The target is the nucleoid-associated protein YbaB from Mycobacteriaceae; the sequence shown may be one domain of it.

Target sequence: MSEVDEVLRENLSPKALGVLQTARAVQAAGAELSDAVAAVREDACSPEGDVWACADGQGFLTALMIDDAAMSRYTVEELEDVISDALVDASGRGQAAGEAVLGKLDEKIKDLDLSSLDS

The starting binder, a 71-residue minibinder: QLDIKIFGGSSKFLDIILPYIKKGNKKIHILVIQKKKNANPEYKKEIEERLKEFFDDDDDIDIDIEFIIID

A model of the two together, with the target as the first chain:
């Protein structure tokens, strides 16, 4: 909360203050959503447990671990496939969790709209 | 932020993972653990060049690559 916002609150008419407060609630919900999507962490392991990948709510990679055992276990082509499968799996799980976060925001916005129905 | 931890390896893993790297990343930390007999001094340079090429339009990215050599 900034000092500018506090000054505006003190100097606005009741109607204008209500509009400002509603806009801030929408902005806060959007920021909360963005943070929640970015905070999603979904992981996947290879069948042997030697490749681990983690993705966020947009499906982007946040962590990748490749164990030394993988270097002995696989040919280069097999290792590429194992890594790709783990990435696809983690990314897909991340995106699904991010979509669930979007569903929660939709409910929040509907609840917010209901509580401000006199607009 | 992206954190990568790899035992040994080659730079080819970058071809696989680049599509999953967000262009808006501010920091990438890569930890490479190599056995002494398998150490490749050119590997760090390859990773740096590949990532610099990928992020060419983003001069705010902090790329930190650490190498640990073990027996």
């Amino acid at each position: 909360m900034s000092e500018v916002d506090e000054v505006l609150r003190e100097n606005l008419s009741p109607k204008a203050l209500g509009v400002l407060q509603t806009a801030r609630a929408v902005q806060a919900a959007g920021a909360e959503l963005s943070d929640a999507v970015a905070a999603v962490r979904e992981d996947a392991c290879s069948p042997e447990g030697d490749v681990w990948a983690c993705a966020d709510g947009q499906g982007f990679l946040t962590a990748l671990m490749i164990d030394d055992a993988a270097m002995s276990r696989y040919t280069v082509e097999e290792l590429e496939d194992v890594i790709s499968d783990a990435l696809v799996d983690a990314s897909g799980r991340g995106q699904a969790a991010g979509e669930a976060v979007l569903g929660k925001l939709d409910e929040k916005i509907k609840d917010l709209d209901l509580s401000s129905l006199d607009s | 932020q992206l954190d990568i931890k790899i035992f040994g390896g080659s730079s080819k893993f970058l071809d696989i993972i680049l599509p999953y790297i967000k262009k808006g990343n501010k920091k990438i930390h890569i930890l490479v653990i190599q056995k002494k007999k398998n150490a490749n001094p050119e590997y760090k340079k390859e990773i740096e060049e590949r990532l610099k090429e990928f992020f060419d339009d983003d001069d705010d990215i902090d790329i930190d690559i650490e190498f640990i050599i073990i027996d």

All structures and binding outcomes described here are computed predictions; none has been measured.

Step 1. Taken on its own, the set D3T, F7Y and I61V appears to favor binding, by a plain margin in the predictions. Positions 3 and 7 lie on the binder's first strand, position 61 on its third. Asp3 bonds through its backbone to the target's Thr62 and Leu64, and Thr3 does exactly the same. Phe7 sits against the target's Asp67 and Asp68, and so does Tyr7. Residue 61 has no lasting contact with the target in either form. Elsewhere, the binder's Phe13 now reaches the target's Leu79 and Ile83, while Ile17 lets go of Leu87. The polar hydroxyl of Tyr7 may suit the acidic pair better than a bare ring, but the three substitutions came together and none can claim the gain. All three are carried forward in the new incumbent.

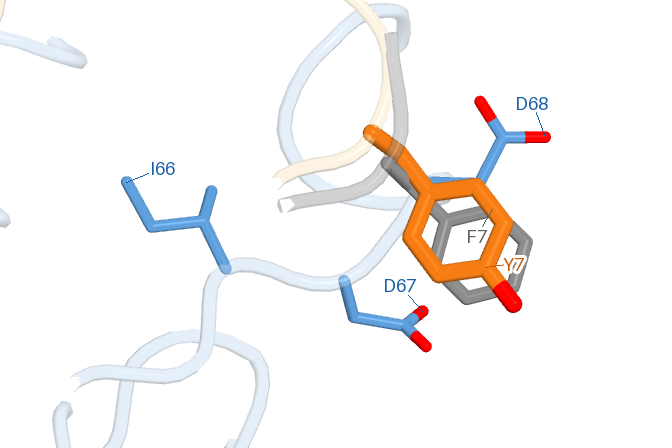
Close-up of F7Y, with the old side chain in gray, the new one in orange and the target's Ile66, Asp67 and Asp68 in blue. In every panel, a dashed line is a polar contact in that particular model; the discussion ignores those that don't recur across predictions.

Step 2. The complex formed by the target and the binder bearing Y7F, I16L and K22Y is likely no different from the running best. Phe7 still rests on the target's Asp67 and Asp68, and its backbone now bonds to Ile66. On the first helix, Ile16 touches the target's Glu80 and Ser84; Leu16 keeps Glu80 but takes Ile83 instead of Ser84. In the loop after that helix, Lys22 hydrogen-bonds to Gln58 and lies on Phe60, whereas Tyr22 keeps only Phe60. Phe13 also moves, from Leu79 and Ile83 to Leu64 and Ile66, and Ile17 loses Leu64. Gains and losses may simply offset each other. The incumbent stays, with Tyr7, Ile16 and Lys22.

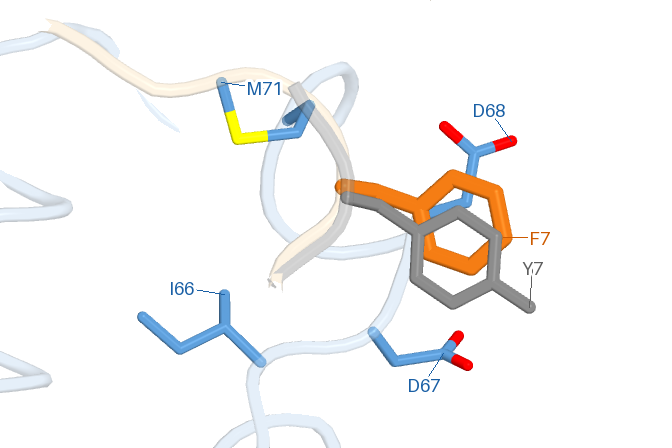
Close-up of Y7F, with the target's Ile66, Asp67, Asp68 and Met71.

Step 3. So here's the deal with the variant carrying K5N and Y7L: it is predicted to bind the target worse. Both positions are on the first strand. Lys5 makes backbone hydrogen bonds to the target's Leu64 and Ile66 and lies over Met65; Asn5 keeps Met65 and the Leu64 bond but loses the one to Ile66. Leu7 actually touches more than Tyr7 did, adding Ile66 and Met71 to the two aspartates. The binder's Ile70 gains Asp68, while Ile6 drops Ile66. The missing backbone bond is one plausible cost, though the pair cannot be separated. The incumbent is unchanged.

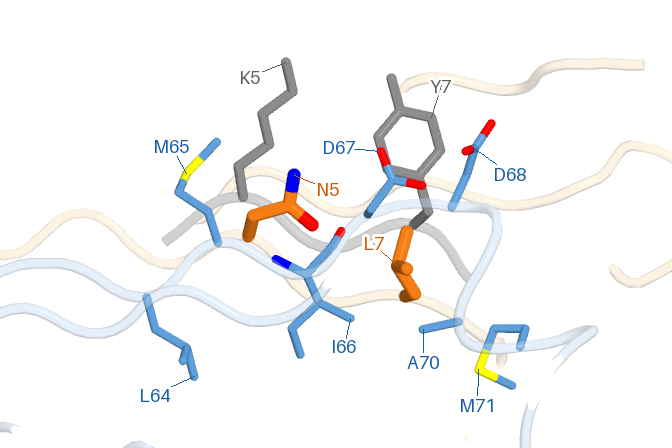
Close-up of K5N and Y7L, with the target's Leu64, Met65, Ile66, Asp67, Asp68, Ala70 and Met71.

Step 4. Following L2I, P19L and K22Y, the target is expected to be bound much worse than by the running best. Leu2, near the start of the first strand, sits firmly on the target's Leu61 and Thr62; Ile2 only grazes them. Pro19, late in the first helix, lightly touches Phe60, and Leu19 loses even that. Tyr22 again gives up the Gln58 hydrogen bond and keeps Phe60. Ile6 also comes away from Ile66. K22Y was tolerated in step 2 in other company, so the weakened hold at position 2 may matter more here, but that is only an inference. The incumbent stands.

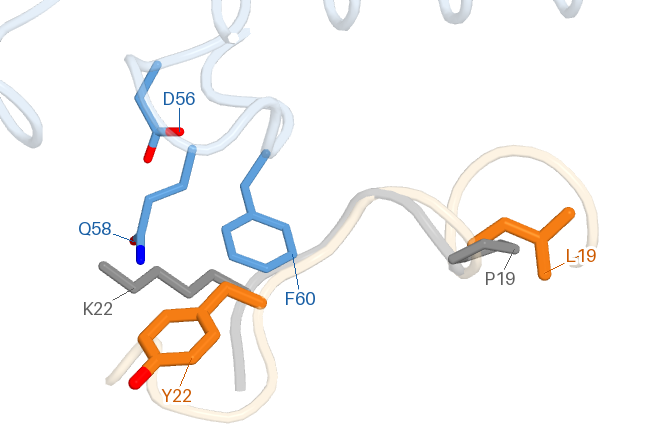
Close-up of P19L and K22Y, with the target's Asp56, Gln58 and Phe60.

Step 5. Taken on its own, the set P19I, I21F and K35F appears to disfavor binding strongly in the predictions. Pro19 and Ile21, at the end of the first helix and in the loop beyond it, each lightly touch the target's Phe60. Lys35, on the second strand, has no lasting contact in the incumbent, though in the starting design it forms a salt bridge with Asp68. For the variant, the model offers no placement on the target that can be trusted, so its new contacts cannot be read and the cause stays open. None of the three is kept.

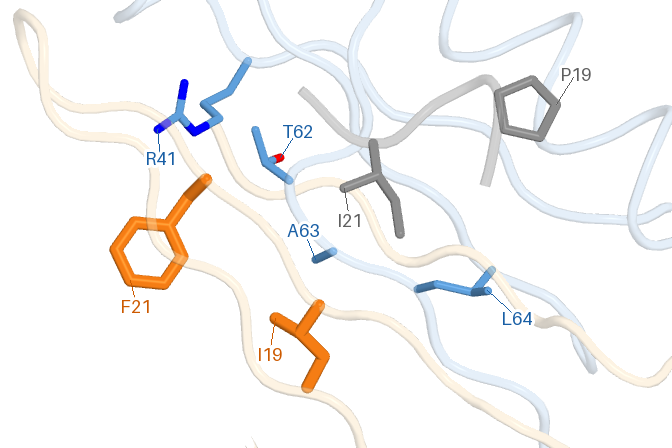
Close-up of P19I and I21F, the variant laid onto the earlier design's pose, with the target's Arg41, Thr62, Ala63 and Leu64.

Step 6. The complex formed by the target and the binder bearing I6A and H29N is likely tighter than with the running best. Position 6 is in the middle of the first strand, where Ile6 rests on the target's Ile66. Ala6 is much smaller but still meets that same residue. Position 29, on the second strand, touches nothing on the target as His or as Asn. A small apolar side chain may fit better against Ile66 than a bulky one, although H29N could also contribute. Ala6 and Asn29 both join the incumbent.

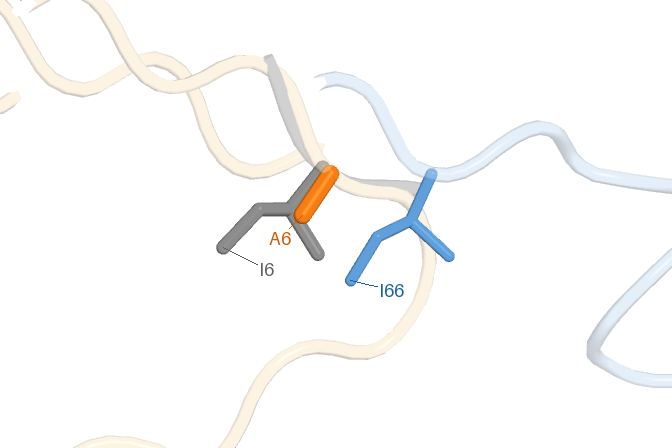
Close-up of I6A, with the target's Ile66.

Step 7. So here's the deal with the variant carrying Q1S and I28V: it is predicted to bind the target about the same. Gln1, in the loop leading into the first strand, just brushes the target's Thr62, and Ser1 does likewise. Position 28, on the second strand, is away from the target with either side chain. Ile17 loses its contact with Leu64, at no visible cost. Both substitutions swap like for like, polar for polar and apolar for apolar, which fits the flat result. The incumbent keeps Gln1 and Ile28.

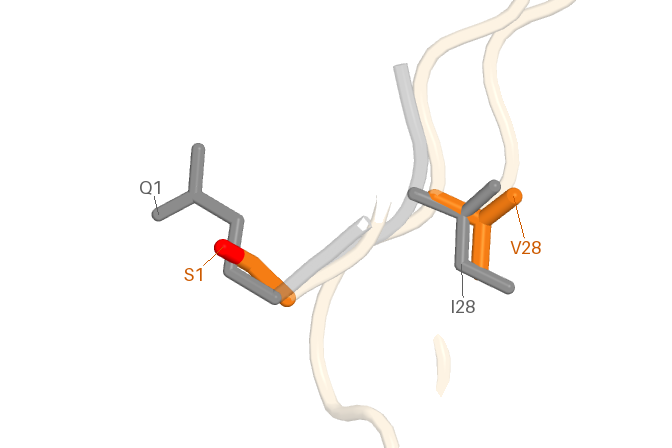
Close-up of Q1S and I28V, where no target residue is close enough to be drawn.

Step 8. Following Y7F, K12T and I21Q, the target is expected to be bound much worse than by the running best. Tyr7 bonds through its backbone to the target's Ile66 and lies on Asp67 and Asp68. Phe7 leaves all three and settles on Met71, Val76 and Leu79. On the helix, Lys12 only grazes Glu80, while Thr12 hydrogen-bonds to it; in the loop, Gln21 trades a light touch on Phe60 for contact with Leu61. Lys5 loses its backbone bond to Ile66, Ala6 loses the same residue, and Phe13 loses Leu79. The loosened first strand probably outweighs the new contacts. Since Y7F was harmless in step 2, it cannot be blamed alone. The incumbent remains.

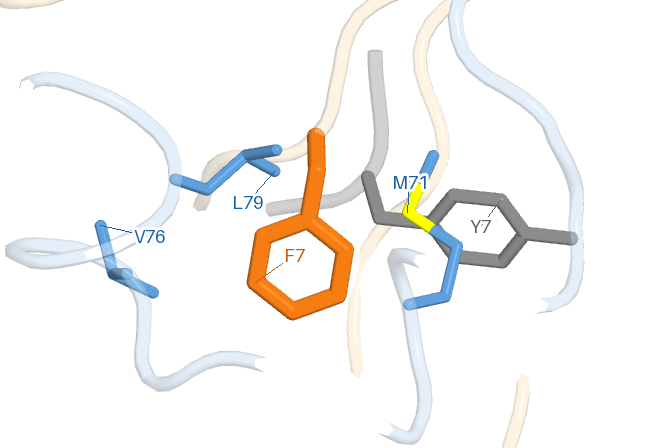
Close-up of Y7F, the old binder laid onto the new pose, with the target's Met71, Val76 and Leu79.

Step 9. Taken on its own, the set Q1S, I16L and N25E appears to favor binding, again by a plain margin in the predictions. Ser1 brushes Thr62 as Gln1 did. On the first helix, Ile16 touches the target's Glu80 and Ser84, and Leu16 touches Glu80 and Ile83. Position 25, in a loop, makes no lasting contact as Asn or as Glu. Lys35 now forms a salt bridge with the target's Asp68, as in the starting design. Trading polar Ser84 for apolar Ile83 may suit Leu16, yet the same trade came with no net gain in step 2, so the credit stays shared. Ser1, Leu16 and Glu25 enter the new incumbent.

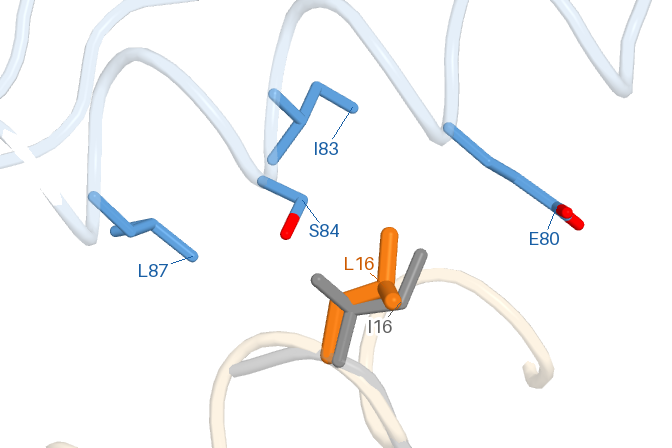
Close-up of I16L, with the target's Glu80, Ile83, Ser84 and Leu87.

Step 10. The complex formed by the target and the binder bearing A6P, G9P and I65V is likely much looser than with the running best. Ala6 rests on the target's Ile66; Pro6 touches nothing, and the whole binder shifts. Leu2 loses Leu61 and Thr62, and Thr3 loses its backbone bond to Thr62. Tyr7 picks up Leu79, and Phe13 picks up Leu64 and Ile66. Position 9, in the loop after the first strand, and position 65, on the third strand, make no lasting contact before or after. Proline fits poorly into a hydrogen-bonded strand, which may be why this edge gives way. The incumbent is kept.

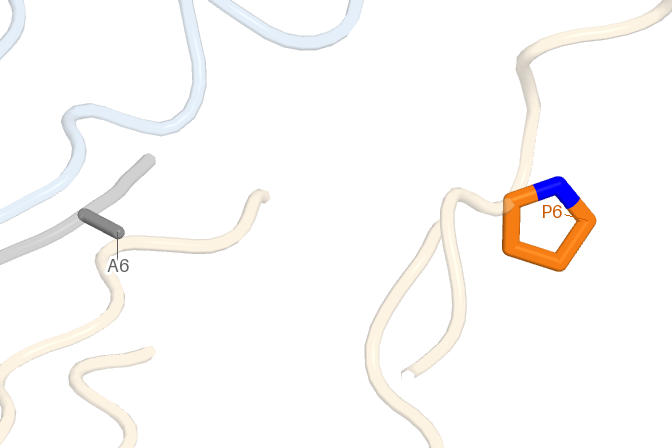
Close-up of A6P, the old binder laid onto the new pose, where no target residue is close enough to be drawn.

Step 11. So here's the deal with the variant carrying L16V, P19V and Y20I: it is predicted to bind the target much worse. All three positions are on the first helix. Leu16 holds the target's Glu80 and Ile83, Pro19 skims Phe60, and Tyr20 lies on Leu87 and Ser91 while its backbone bonds to Leu61. The variant has no reliable modelled position on the target, so what replaces these contacts is unknown. Losing the broad aromatic ring at position 20 is a plausible part of the problem. The incumbent does not change.

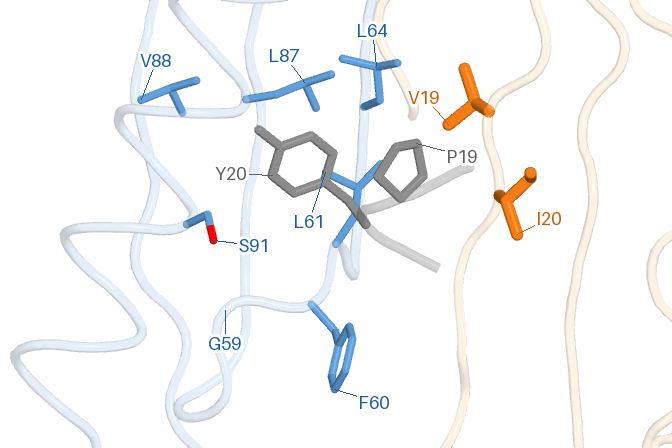
Close-up of P19V and Y20I, the variant laid onto the earlier design's pose, with the target's Gly59, Phe60, Leu61, Leu64, Leu87, Val88 and Ser91.

Step 12. Following A6I, Y20R and K22F, the target is expected to be bound much worse than by the running best. Ile6 still meets the target's Ile66. Arg20 keeps the backbone bond to Leu61 and the contact with Leu87 but loses Ser91. Phe22 stays on Phe60 without the hydrogen bond Lys22 made to Gln58. Phe13 leaves Leu79, Glu80 and Ile83 for Leu64, and Lys12 moves onto Glu80. A charged Arg beside apolar Leu87 may be a poor exchange for Tyr, though the three changes are not separated. The incumbent stays put.

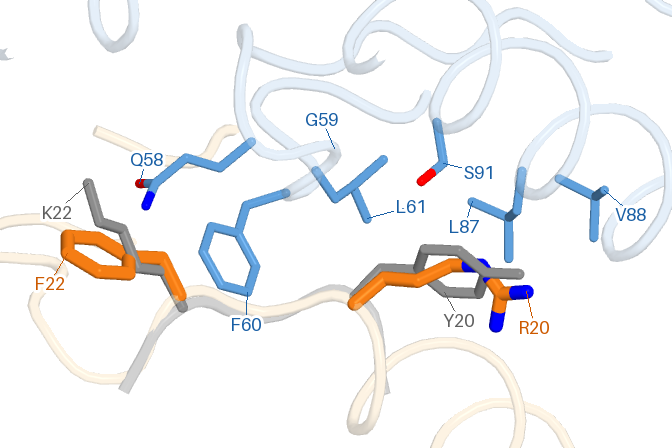
Close-up of Y20R and K22F, with the target's Gln58, Gly59, Phe60, Leu61, Leu87, Val88 and Ser91.

Step 13. Taken on its own, the pair Y7K and G9I appears to disfavor binding strongly in the predictions. Lys7 keeps the backbone bond to the target's Ile66 and the contact with Asp68, but drops Asp67. Position 9 remains clear of the target. Phe13 again swaps Leu79, Glu80 and Ile83 for Leu64 and Ile66, and Lys12 reaches Glu80. A positive charge near two aspartates looks attractive on paper, but it apparently does not make up for the lost aromatic ring. Neither substitution is adopted.

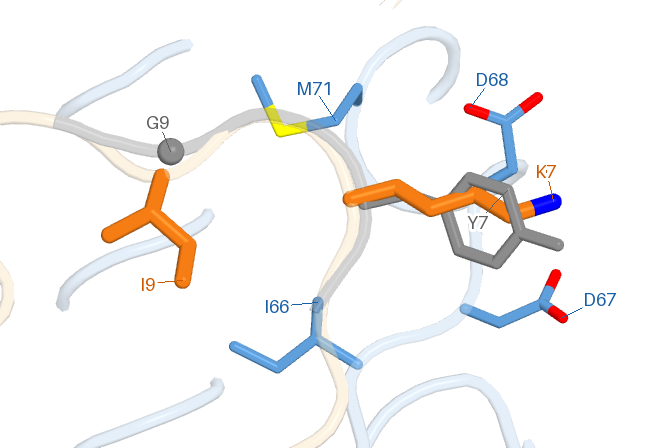
Close-up of Y7K and G9I, with the target's Ile66, Asp67, Asp68 and Met71.

Step 14. The complex formed by the target and the binder bearing I4P, G9R and I17P is likely much looser than with the running best. Ile4, on the first strand, and Ile17, on the first helix, both rest on the target's Leu64, while Gly9 touches nothing. No dependable pose comes out for the variant, so its contacts cannot be compared. Proline tends to disrupt both strands and helices, and here it enters one of each, which may be enough to explain the result. The incumbent holds.

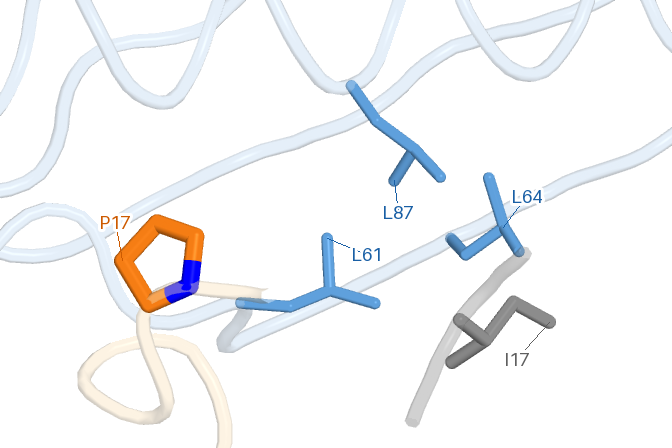
Close-up of I17P, the variant laid onto the earlier design's pose, with the target's Leu61, Leu64 and Leu87.

Step 15. So here's the deal with the variant carrying S1Q, Y7Q and I21M: it is predicted to bind the target much worse. Gln1 brushes Thr62 just as Ser1 does, and Met21 skims Phe60 just as Ile21 does. Position 7 changes more. Tyr7's backbone bond to the target's Ile66 and its contact with Asp67 disappear; the side chain of Gln7 hydrogen-bonds to the backbone of Asp68 and also touches Met71. Phe13 loses Leu79, Glu80 and Ile83, while Ile17 gains Leu61. The new polar bond probably does not repay the loss of the aromatic ring. The incumbent is retained.

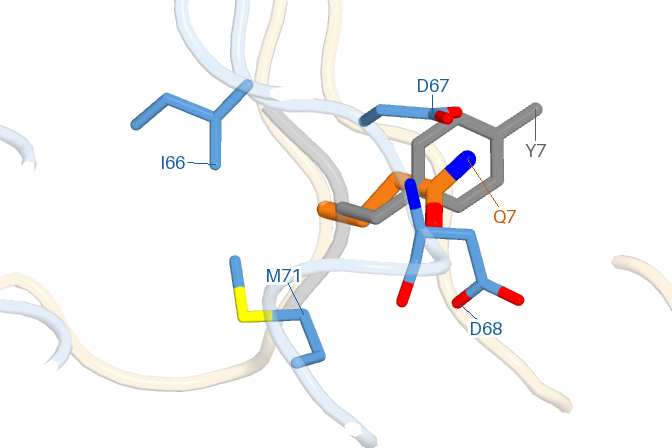
Close-up of Y7Q, with the target's Ile66, Asp67, Asp68 and Met71.

Step 16. Following I4L, K5L and L16V, the target is expected to be bound much worse than by the running best. Leu4 still rests on the target's Leu64. Leu5 keeps both backbone bonds, to Leu64 and Ile66, and adds Met65. Val16 holds Glu80 and Ile83 and adds Ser84. On paper nothing is lost, so the contacts do not explain the drop. The incumbent continues.

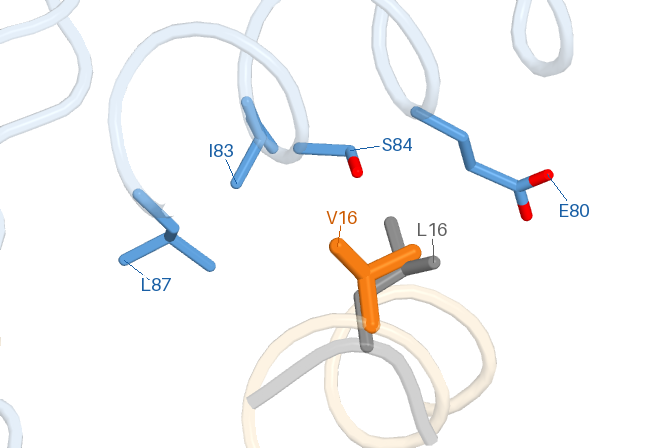
Close-up of L16V, with the target's Glu80, Ile83, Ser84 and Leu87.

Step 17. Taken on its own, the set L2Q, T3Y and K22W appears to disfavor binding strongly in the predictions. Leu2 sits on the target's Leu61 and Thr62, Thr3 bonds through its backbone to Thr62 and Leu64, and Lys22 hydrogen-bonds to Gln58 while lying on Phe60. The variant cannot be placed on the target with any confidence. Polar Gln2 is probably a weak partner for apolar Leu61, but the other two changes may count as well. The incumbent is untouched.

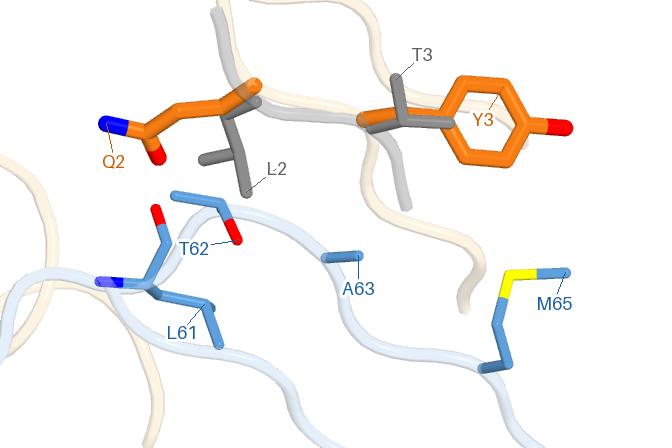
Close-up of L2Q and T3Y, with the target's Leu61, Thr62, Ala63 and Met65.

Step 18. The complex formed by the target and the binder bearing L16A and Y20R is likely much looser than with the running best. Leu16 touches the target's Glu80 and Ile83; Tyr20 covers Leu87 and Ser91 and bonds through its backbone to Leu61. Again the model settles on no believable pose. Ala16 offers far less apolar surface than Leu16, which may weaken the helix's grip, but Y20R is there too. The incumbent survives.

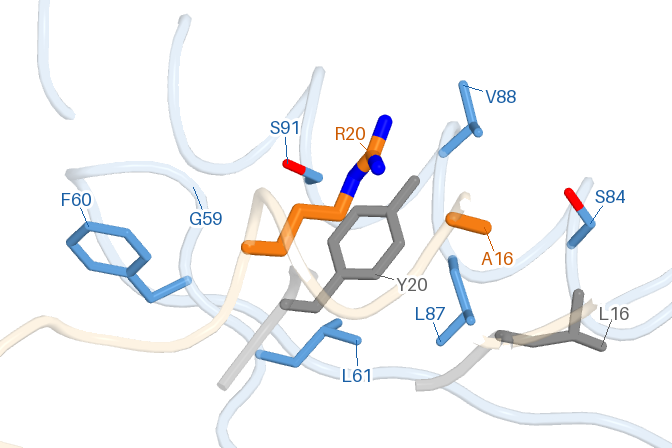
Close-up of L16A and Y20R, with the target's Gly59, Phe60, Leu61, Ser84, Leu87, Val88 and Ser91.

The overall best is therefore the step 9 design, predicted to bind far better than the starting one: SLTIKAYGGSSKFLDLILPYIKKGEKKINILVIQKKKNANPEYKKEIEERLKEFFDDDDDVDIDIEFIIID

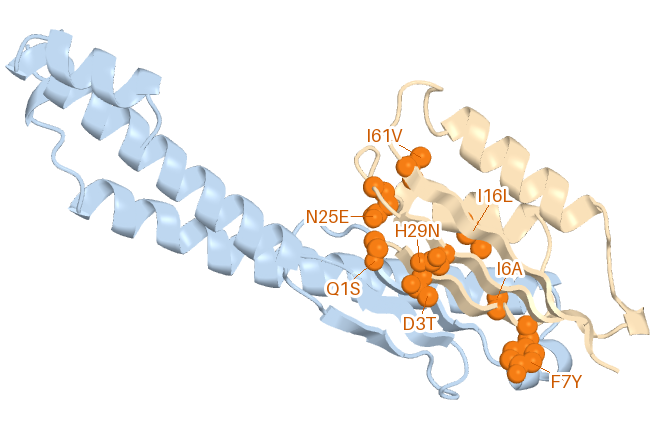
The whole final complex, with the target in pale blue, the binder in pale orange and the side chains that differ from the start as orange spheres.

For this target, the predictions favor a binder that lays its first strand along the target's Thr62 to Ile66 and sets its first helix against Leu79 to Ser91. On the strand, positions 3, 5 and 7 supply the backbone bonds, so proline is best avoided there and at neighboring positions. Position 2 wants Leu, position 4 an apolar side chain, and position 6 a small one such as Ala. Position 7 wants an aromatic ring beside Asp67 and Asp68: Tyr is the safe choice, Phe held level once, and Leu, Lys and Gln all came with losses. On the helix, Phe13 and Leu16 meet Leu79, Glu80 and Ile83, and Val or Ala at 16 appeared only in failing sets. Tyr20 is best left alone, since Ile and Arg both accompanied large drops. Lys22 is a sound default for its bond to Gln58, although Tyr was tolerated once, and Lys35 can pair with Asp68. Changes at Gly9 and Pro19 always coincided with large predicted losses, but never alone, so caution there is sensible rather than proven.